# Nanobody replacements against Activity-regulated cytoskeleton associated protein 1

An exposed isoleucine, set on a helix among polar and charged neighbours, marks the site where this nanobody is modelled on its target, Activity-regulated cytoskeleton associated protein 1. All structures and binding changes here come from a computer's assessment of predicted interfaces, and none has been measured.

Target sequence: SGSGKPAYQIYMEFFQNKQDDHDPIDTFVIQKRALLAQLPSGRHDEETELDLLFGLLNIKYRKHISRHSVHTFKDLLEQGRIIEHNNQED

Starting nanobody: EVQLVESGGGLVQPGGSLRLSCAASGRTSSVLFFGWFRQAPGKGRELVASILTRDDEEYYPDSVEGRFTISRDNAKRMVYLQMNSLRAEDTAVYYCAALARSSSGRASMYWGQGTQVTVSS

Backbone model:
Amino acid sequence: SGSGKPAYQIYMEFFQNKQDDHDPIDTFVIQKRALLAQLPSGRHDEETELDLLFGLLNIKYRKHISRHSVHTFKDLLEQGRIIEHNNQED
Amino acid sequence: EVQLVESGGGLVQPGGSLRLSCAASGRTSSVLFFGWFRQAPGKGRELVASILTRDDEEYYPDSVEGRFTISRDNAKRMVYLQMNSLRAEDTAVYYCAALARSSSGRASMYWGQGTQVTVSS
């Protein structure tokens, strides 16, 4: 009952918003993963979920993180935090 | 909408333990995840634990994995963060957070007020 939304609506919502300039990567990623978690279990593996999410990242992350260097969400968050840390040291 | 109120912060020595609590109220049946974030002075807000409400899948970054544990008590509408083997770098304001759907079906983030954790000898 709580899942009410059909899959196509979940995908529409997932793709509706890209990461804003001030949206920390941790917050952005967990929100998007929580949306995908409403899909049937096993619909996507982690590599596929990374593919779905990667283009939605703000350009300040995408220009420095190679999709090929990221195989898990832990990898993505670790690399994203490094970028955030480097930008904040100025 | 969802309201979140943290408690349990304080001063603790390195190597010590602390348990944070988060009382949730409002439309808590519509929550998609609960999480704990922390923010040290001069730094961004960092996720340190999350739990998805559908299957209780947990997430921890490497910096806290093995030391921090998130848990829920659905009957009491409580979320907890057990923090063990605390280090100076864990010093921060800790926030309880939730992603929840409103009556319109839109998902939004809700944040507590934060509770200070200080690890110092």

Numbering runs sequentially along each chain and follows no antibody scheme. Each step changes the nanobody and is compared with the parent sequence, the best design up to that point.

## Arg101Trp

Arg101 in CDR3 makes a salt bridge with target Glu13 and a hydrogen bond with target Gln38, but rests against the like-charged target Lys5. Introduced into the parent sequence, Arg101Trp produces a predicted gain in binding and is carried forward.

The tryptophan lies against target Lys5, Ile10, Glu13 and Leu35, while binder Arg106 takes over the salt bridge. The broad ring probably covers nonpolar surface while removing a charge repulsion.

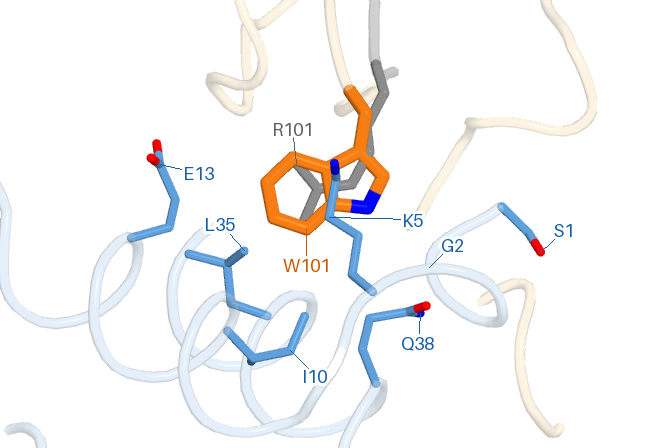
Arg101Trp near target Lys5, Ile10, Glu13 and Leu35, with the old side chain gray, the new one orange and target residues blue. Only one of the repeated predictions is pictured each time, with dashes for its possible hydrogen bonds; only those that persist from model to model count as bonds in the text.

## Arg54Pro and Tyr59Ser

In CDR2, Arg54 hydrogen-bonds to the target backbone at Ala37, Gln38 and Leu39. Tyr59 touches target Leu77 and hydrogen-bonds to target Arg81. With both replacements, the binder is predicted to hold the target far less firmly.

No reliable pose emerges. Proline may strain the loop, and serine may be too short to stand in for tyrosine, but their effects cannot be separated.

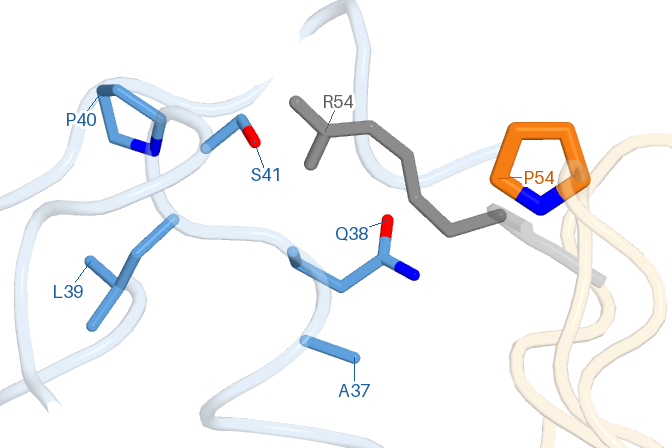
Arg54Pro laid onto the parent's pose, beside target Ala37, Gln38 and Leu39.

## Leu99Arg

Leu99 in CDR3 rests on target Gln31. The Leu99Arg mutant is classed as reducing predicted affinity, so the parent stays.

Arginine keeps that contact and adds a hydrogen bond to it. Elsewhere, binder Asp62 and Glu65 lose their salt bridges to target Lys74, with Asp62 turning to target Arg81. In this parent, the rearrangement may cost more than the new bond supplies.

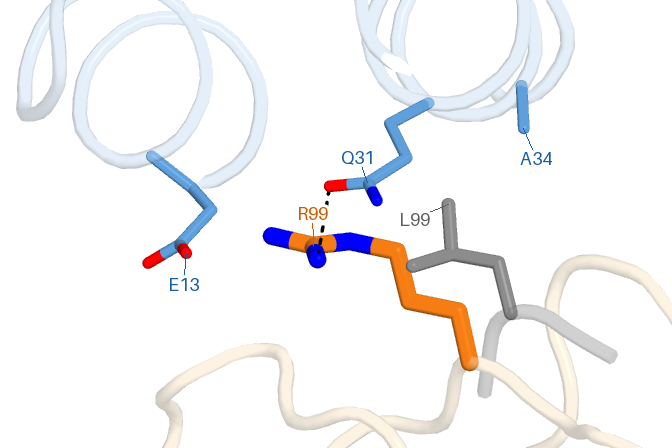
Leu99Arg with target Glu13, Gln31 and Ala34.

## Arg106Val and Ala107Val

In CDR3, Arg106 lies against target Glu13 and Gln16 and forms a salt bridge with the glutamate. Ala107 also touches that glutamate and hydrogen-bonds to it through the backbone. Introduced together, the valines produce a loss in predicted binding and are dropped.

Val107 keeps the alanine's contacts and reaches target Leu35, but Val106 only grazes Glu13, and binder Trp101 leaves target Ile10. The missing charge pair is a plausible cause, though neither change is tested alone.

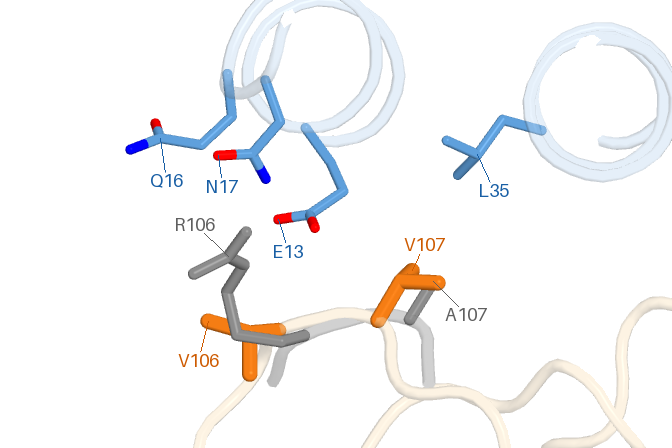
Arg106Val and Ala107Val near target Glu13, Gln16, Asn17 and Leu35.

## Ser104Gly

Ser104 in CDR3 has no lasting contact with the target. With Ser104Gly, the modelled binder holds the target about as firmly, and the parent is retained.

Glycine makes no steady contact either, so this side chain appears to matter little.

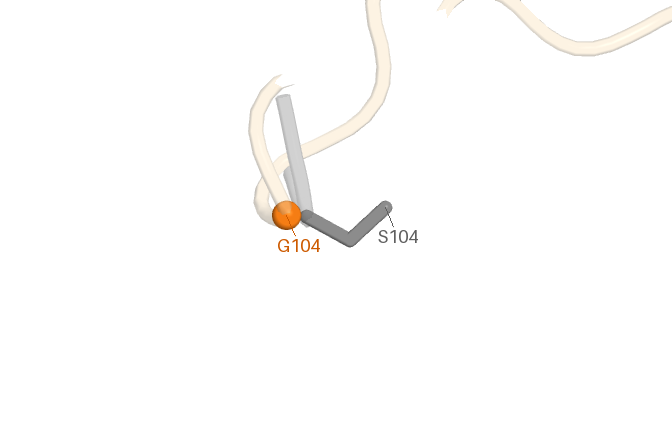
Ser104Gly, with no target residue close enough to be drawn.

## Arg54Ala and Asp55Asn

Arg54 bonds to the target backbone from Ala37 to Leu39, while its CDR2 neighbour Asp55 has no regular partner. The double mutant is classed as enhancing predicted affinity and becomes the parent sequence.

Ala54 settles against target Ala37, which Asn55 just brushes. The arginine's hydrogen bonds are evidently dispensable here. A compact, uncharged pair may be easier to seat against the helix end, although the credit cannot be divided.

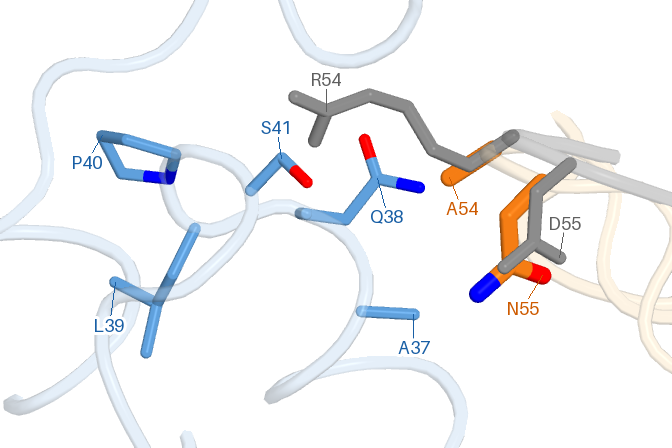
Arg54Ala and Asp55Asn beside target Ala37, Gln38 and Leu39.

## Phe33Lys and Gly105Tyr

Phe33 in CDR1 covers target Ile30, Gln31 and Ala34, and Gly105 in CDR3 lightly touches target Lys5 and Glu13. Introduced into the parent sequence, the pair produces a large predicted loss in binding.

The variant has no dependable pose. Burying a charge on the target's isoleucine could be responsible, as could crowding the loop with tyrosine.

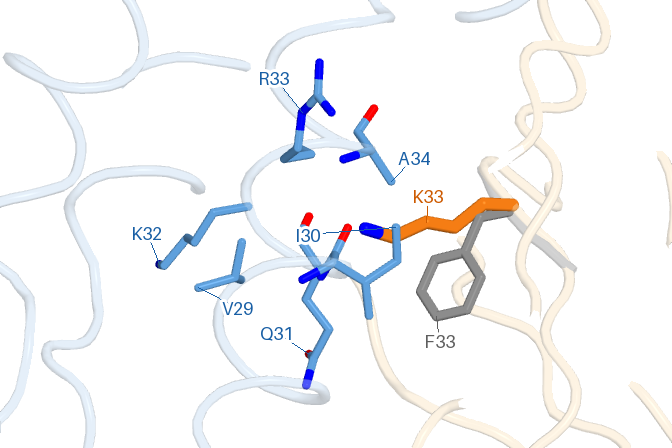
Phe33Lys laid onto the parent's pose, facing target Ile30, Gln31 and Ala34.

## Trp101Gly

Trp101 spans target Lys5, Ile10, Glu13 and Leu35. With Trp101Gly, the binder is expected to hold the target much less firmly.

Glycine keeps none of these contacts, and binder Leu32 also parts from target Leu35. The ring seems both to cover this patch and to support nearby packing.

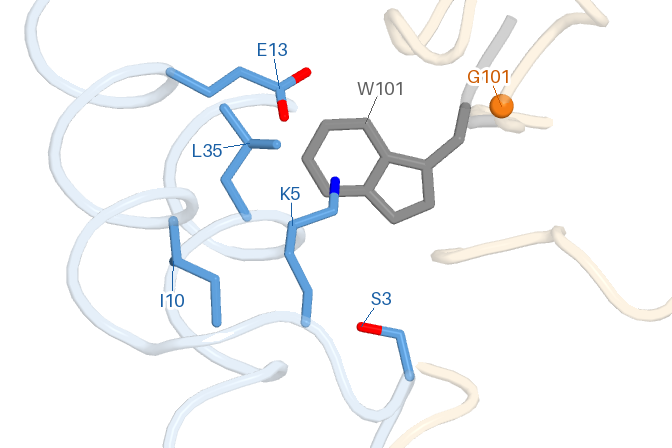
Trp101Gly with target Lys5, Ile10, Glu13 and Leu35.

## Leu32Asn

Leu32 in CDR1 sits against target Leu35 and Gln38. The Leu32Asn mutant is classed as strongly reducing predicted affinity.

Its placement on the target is uncertain. Asparagine is close to leucine in size, which suggests that the trouble is a polar amide facing the target's leucine.

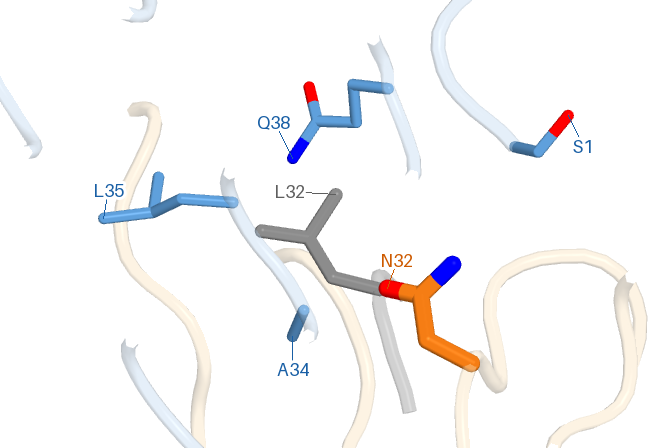
Leu32Asn near target Ala34, Leu35 and Gln38.

## Phe33Tyr

Binder Phe33 contacts target Ile30, Gln31 and Ala34. Introduced into the parent sequence, Phe33Tyr produces essentially no net change in predicted binding, and phenylalanine stays.

Tyrosine still covers Ile30 and Ala34, though not Gln31, and binder Asp62 trades target Lys74 for Arg81. The ring probably does the same job, with no evident benefit from the hydroxyl.

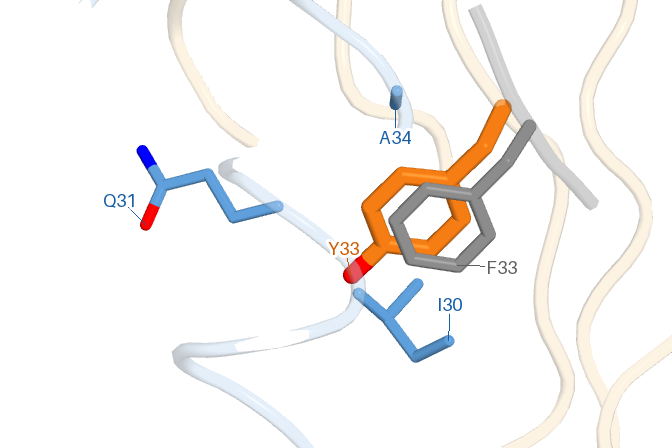
Phe33Tyr against target Ile30, Gln31 and Ala34.

## Trp101Gln

The Trp101 ring rests on target Lys5, Ile10, Glu13 and Leu35. With Trp101Gln, the modelled binder holds the target far less firmly.

Glutamine hydrogen-bonds to Lys5 and Glu13 but leaves Ile10 and Leu35, and binder Arg106 loses its salt bridge. Read with the arginine and glycine results, this suggests that broad nonpolar coverage is worth more here than polar bonds.

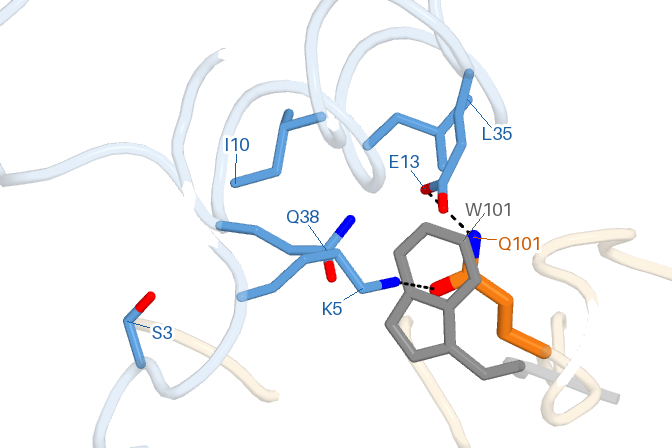
Trp101Gln near target Lys5, Ile10, Glu13 and Leu35.

## Tyr59Lys and Arg106Leu

Binder Tyr59 engages target Leu77 and Arg81, while binder Arg106 pairs with target Glu13 and touches Gln16. The double mutant is classed as sharply reducing predicted affinity.

Lys59 lands near the positive target Arg33, whose salt bridge with binder Glu57 disappears, as does the one between binder Glu65 and target Lys74. Leu106 hardly reaches its neighbours. Both replacements plausibly spoil the charge matching, in unknown shares.

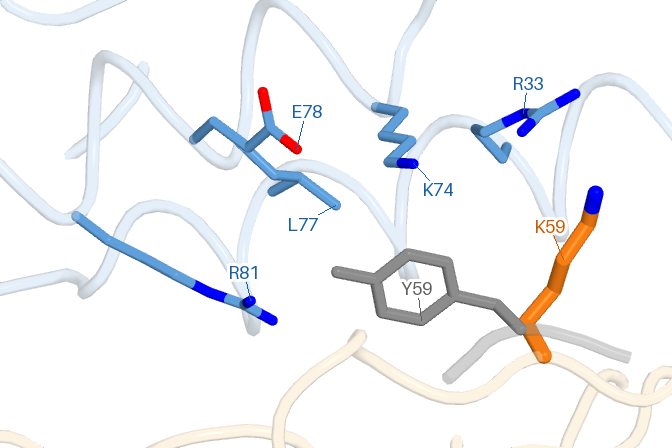
Tyr59Lys among target Arg33, Lys74, Leu77 and Arg81.

## Leu52Gln

Leu52 in CDR2 lies on target Ala34. Introduced into the parent sequence, Leu52Gln produces a large loss in computed binding.

No trustworthy pose is found. The target's methyl group offers an amide no hydrogen bond, which may explain the preference for leucine.

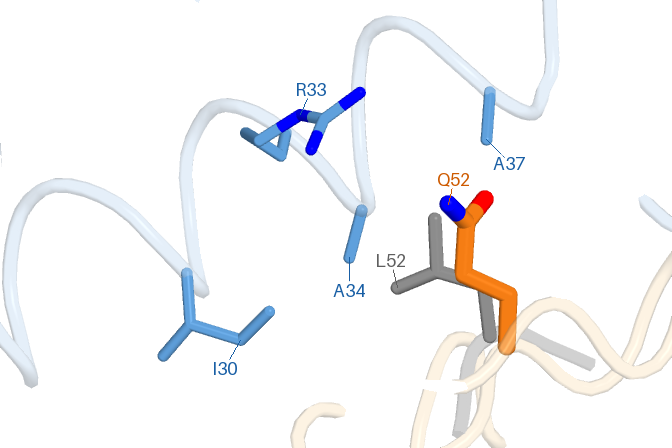
Leu52Gln laid onto the parent's pose, near target Ile30, Arg33, Ala34 and Ala37.

## Leu99Arg with Ala54 and Asn55 present

Leu99 still rests on target Gln31, but the parent now carries the CDR2 pair. With Leu99Arg, the binder is predicted to hold the target more firmly, and the replacement is carried forward.

Arginine again hydrogen-bonds to Gln31, and this time also lies along target Thr27 and forms a salt bridge with target Asp23. The bridges to target Lys74 survive. The same replacement fared worse earlier, so the altered CDR2 may permit a slightly different seating that brings the aspartate within reach.

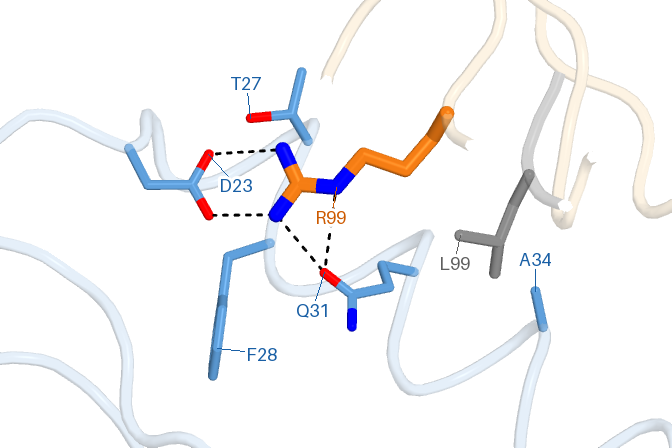
Leu99Arg with target Asp23, Thr27 and Gln31.

## Ser50Glu

Ser50 in CDR2 touches target Ile30. The Ser50Glu mutant is classed as greatly reducing predicted affinity.

The complex cannot be placed with confidence. A longer, charged side chain probably has neither room nor a partner against the isoleucine.

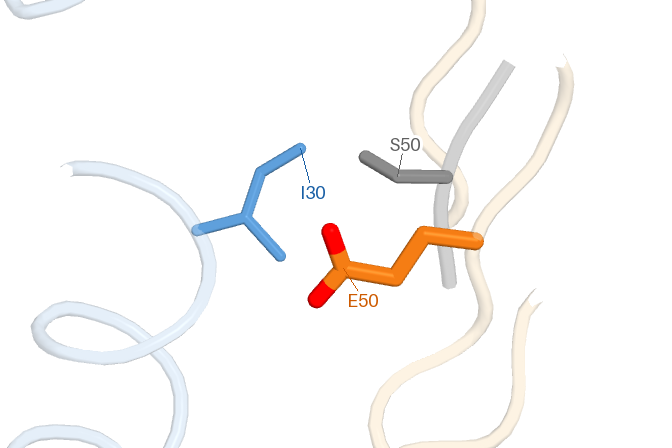
Ser50Glu beside target Ile30.

## Phe33Leu and Ser50Phe

Binder Phe33 now contacts target Ile30 and Gln31, and binder Ser50 shares that isoleucine. Introduced together, the replacements produce a large predicted loss in binding.

Both new residues reach Ile30, and Leu33 also touches target Ala34, but the pose shifts. Binder Phe37 leaves target Thr27, and binder Leu52 leaves target Arg33. Bulk at position 50 may push the partners out of register, though losing the ring at 33 could also contribute.

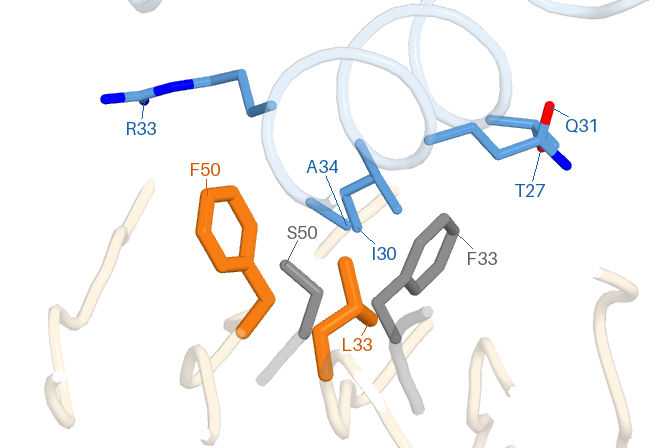
Phe33Leu and Ser50Phe around target Ile30, Gln31 and Ala34.

## Leu32Phe and Phe33Leu

In CDR1, Leu32 touches target Gln31 and Leu35, and Phe33 touches target Ile30 and Gln31. With the two exchanged, the binder is expected to hold the target much less firmly.

No convincing pose results. The composition is unchanged, so the fit presumably depends on shape as well as hydrophobicity.

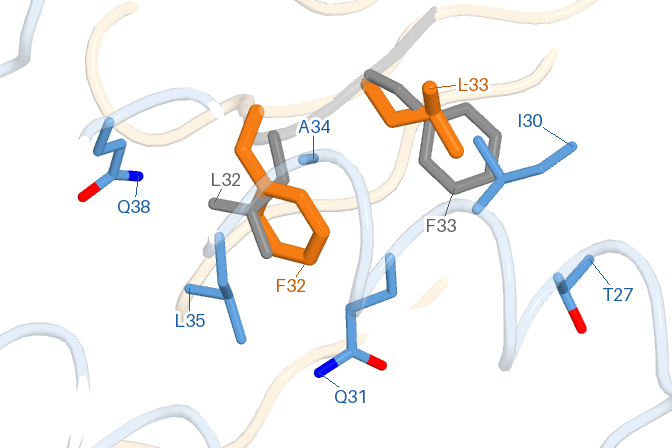
Leu32Phe and Phe33Leu laid onto the parent's pose, along target Ile30, Gln31, Ala34 and Leu35.

## Leu52Gln with Arg99 present

In this parent, binder Leu52 contacts target Arg33 as well as Ala34. The Leu52Gln mutant is classed as strongly reducing predicted affinity.

The pose is again unresolved. The same result in both backgrounds supports a need for nonpolar contact at this position.

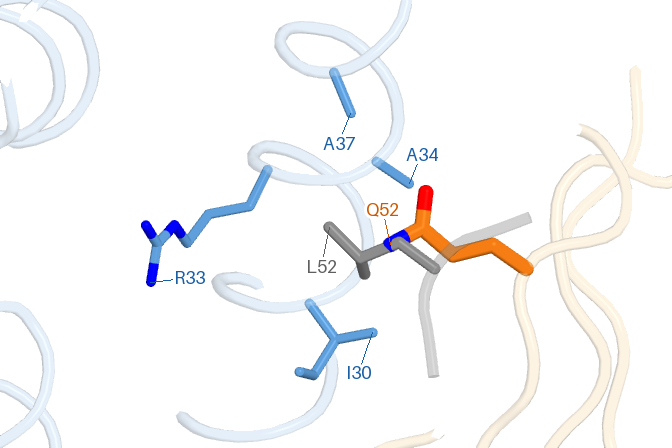
Leu52Gln near target Ile30, Arg33, Ala34 and Ala37.

## The resulting design

The best design carries Arg54Ala, Asp55Asn, Leu99Arg and Arg101Trp. It is predicted to bind far better than the starting nanobody, with a confidently modelled interface.

Final sequence: EVQLVESGGGLVQPGGSLRLSCAASGRTSSVLFFGWFRQAPGKGRELVASILTANDEEYYPDSVEGRFTISRDNAKRMVYLQMNSLRAEDTAVYYCAARAWSSSGRASMYWGQGTQVTVSS

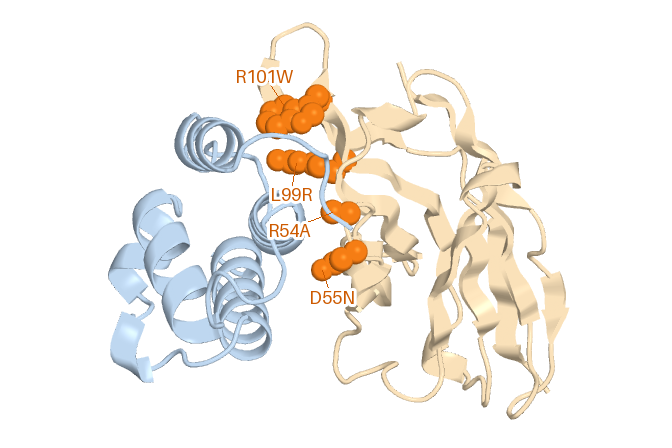
The whole final complex, with the target pale blue, the binder pale orange and side chains that differ from the start as orange spheres.

## What the predictions favor

The predictions favor close nonpolar packing along the target helix bearing Ile30, Ala34 and Leu35. On the binder, that means leucine at 32 and 52, phenylalanine or tyrosine at 33, a small residue at 50 and tryptophan at 101. Alanine at 54 with asparagine at 55 suits the helix end, and with that pair present, arginine at 99 reaches target Asp23.

Matched charges surround this core. Binder Glu57 faces target Arg33, binder Asp62 and Glu65 face target Lys74, and binder Arg106 finishes paired with target Asp20. Tyr59, against target Leu77 and Arg81, also looks worth keeping, although it and Arg106 are only ever replaced alongside another residue.

The models disfavor polar amides at binder positions 32, 52 and 101, a missing side chain at 101, glutamate at 50, and reshuffling the large and small side chains around target Ile30. New hydrogen bonds do not appear to repay the loss of nonpolar packing.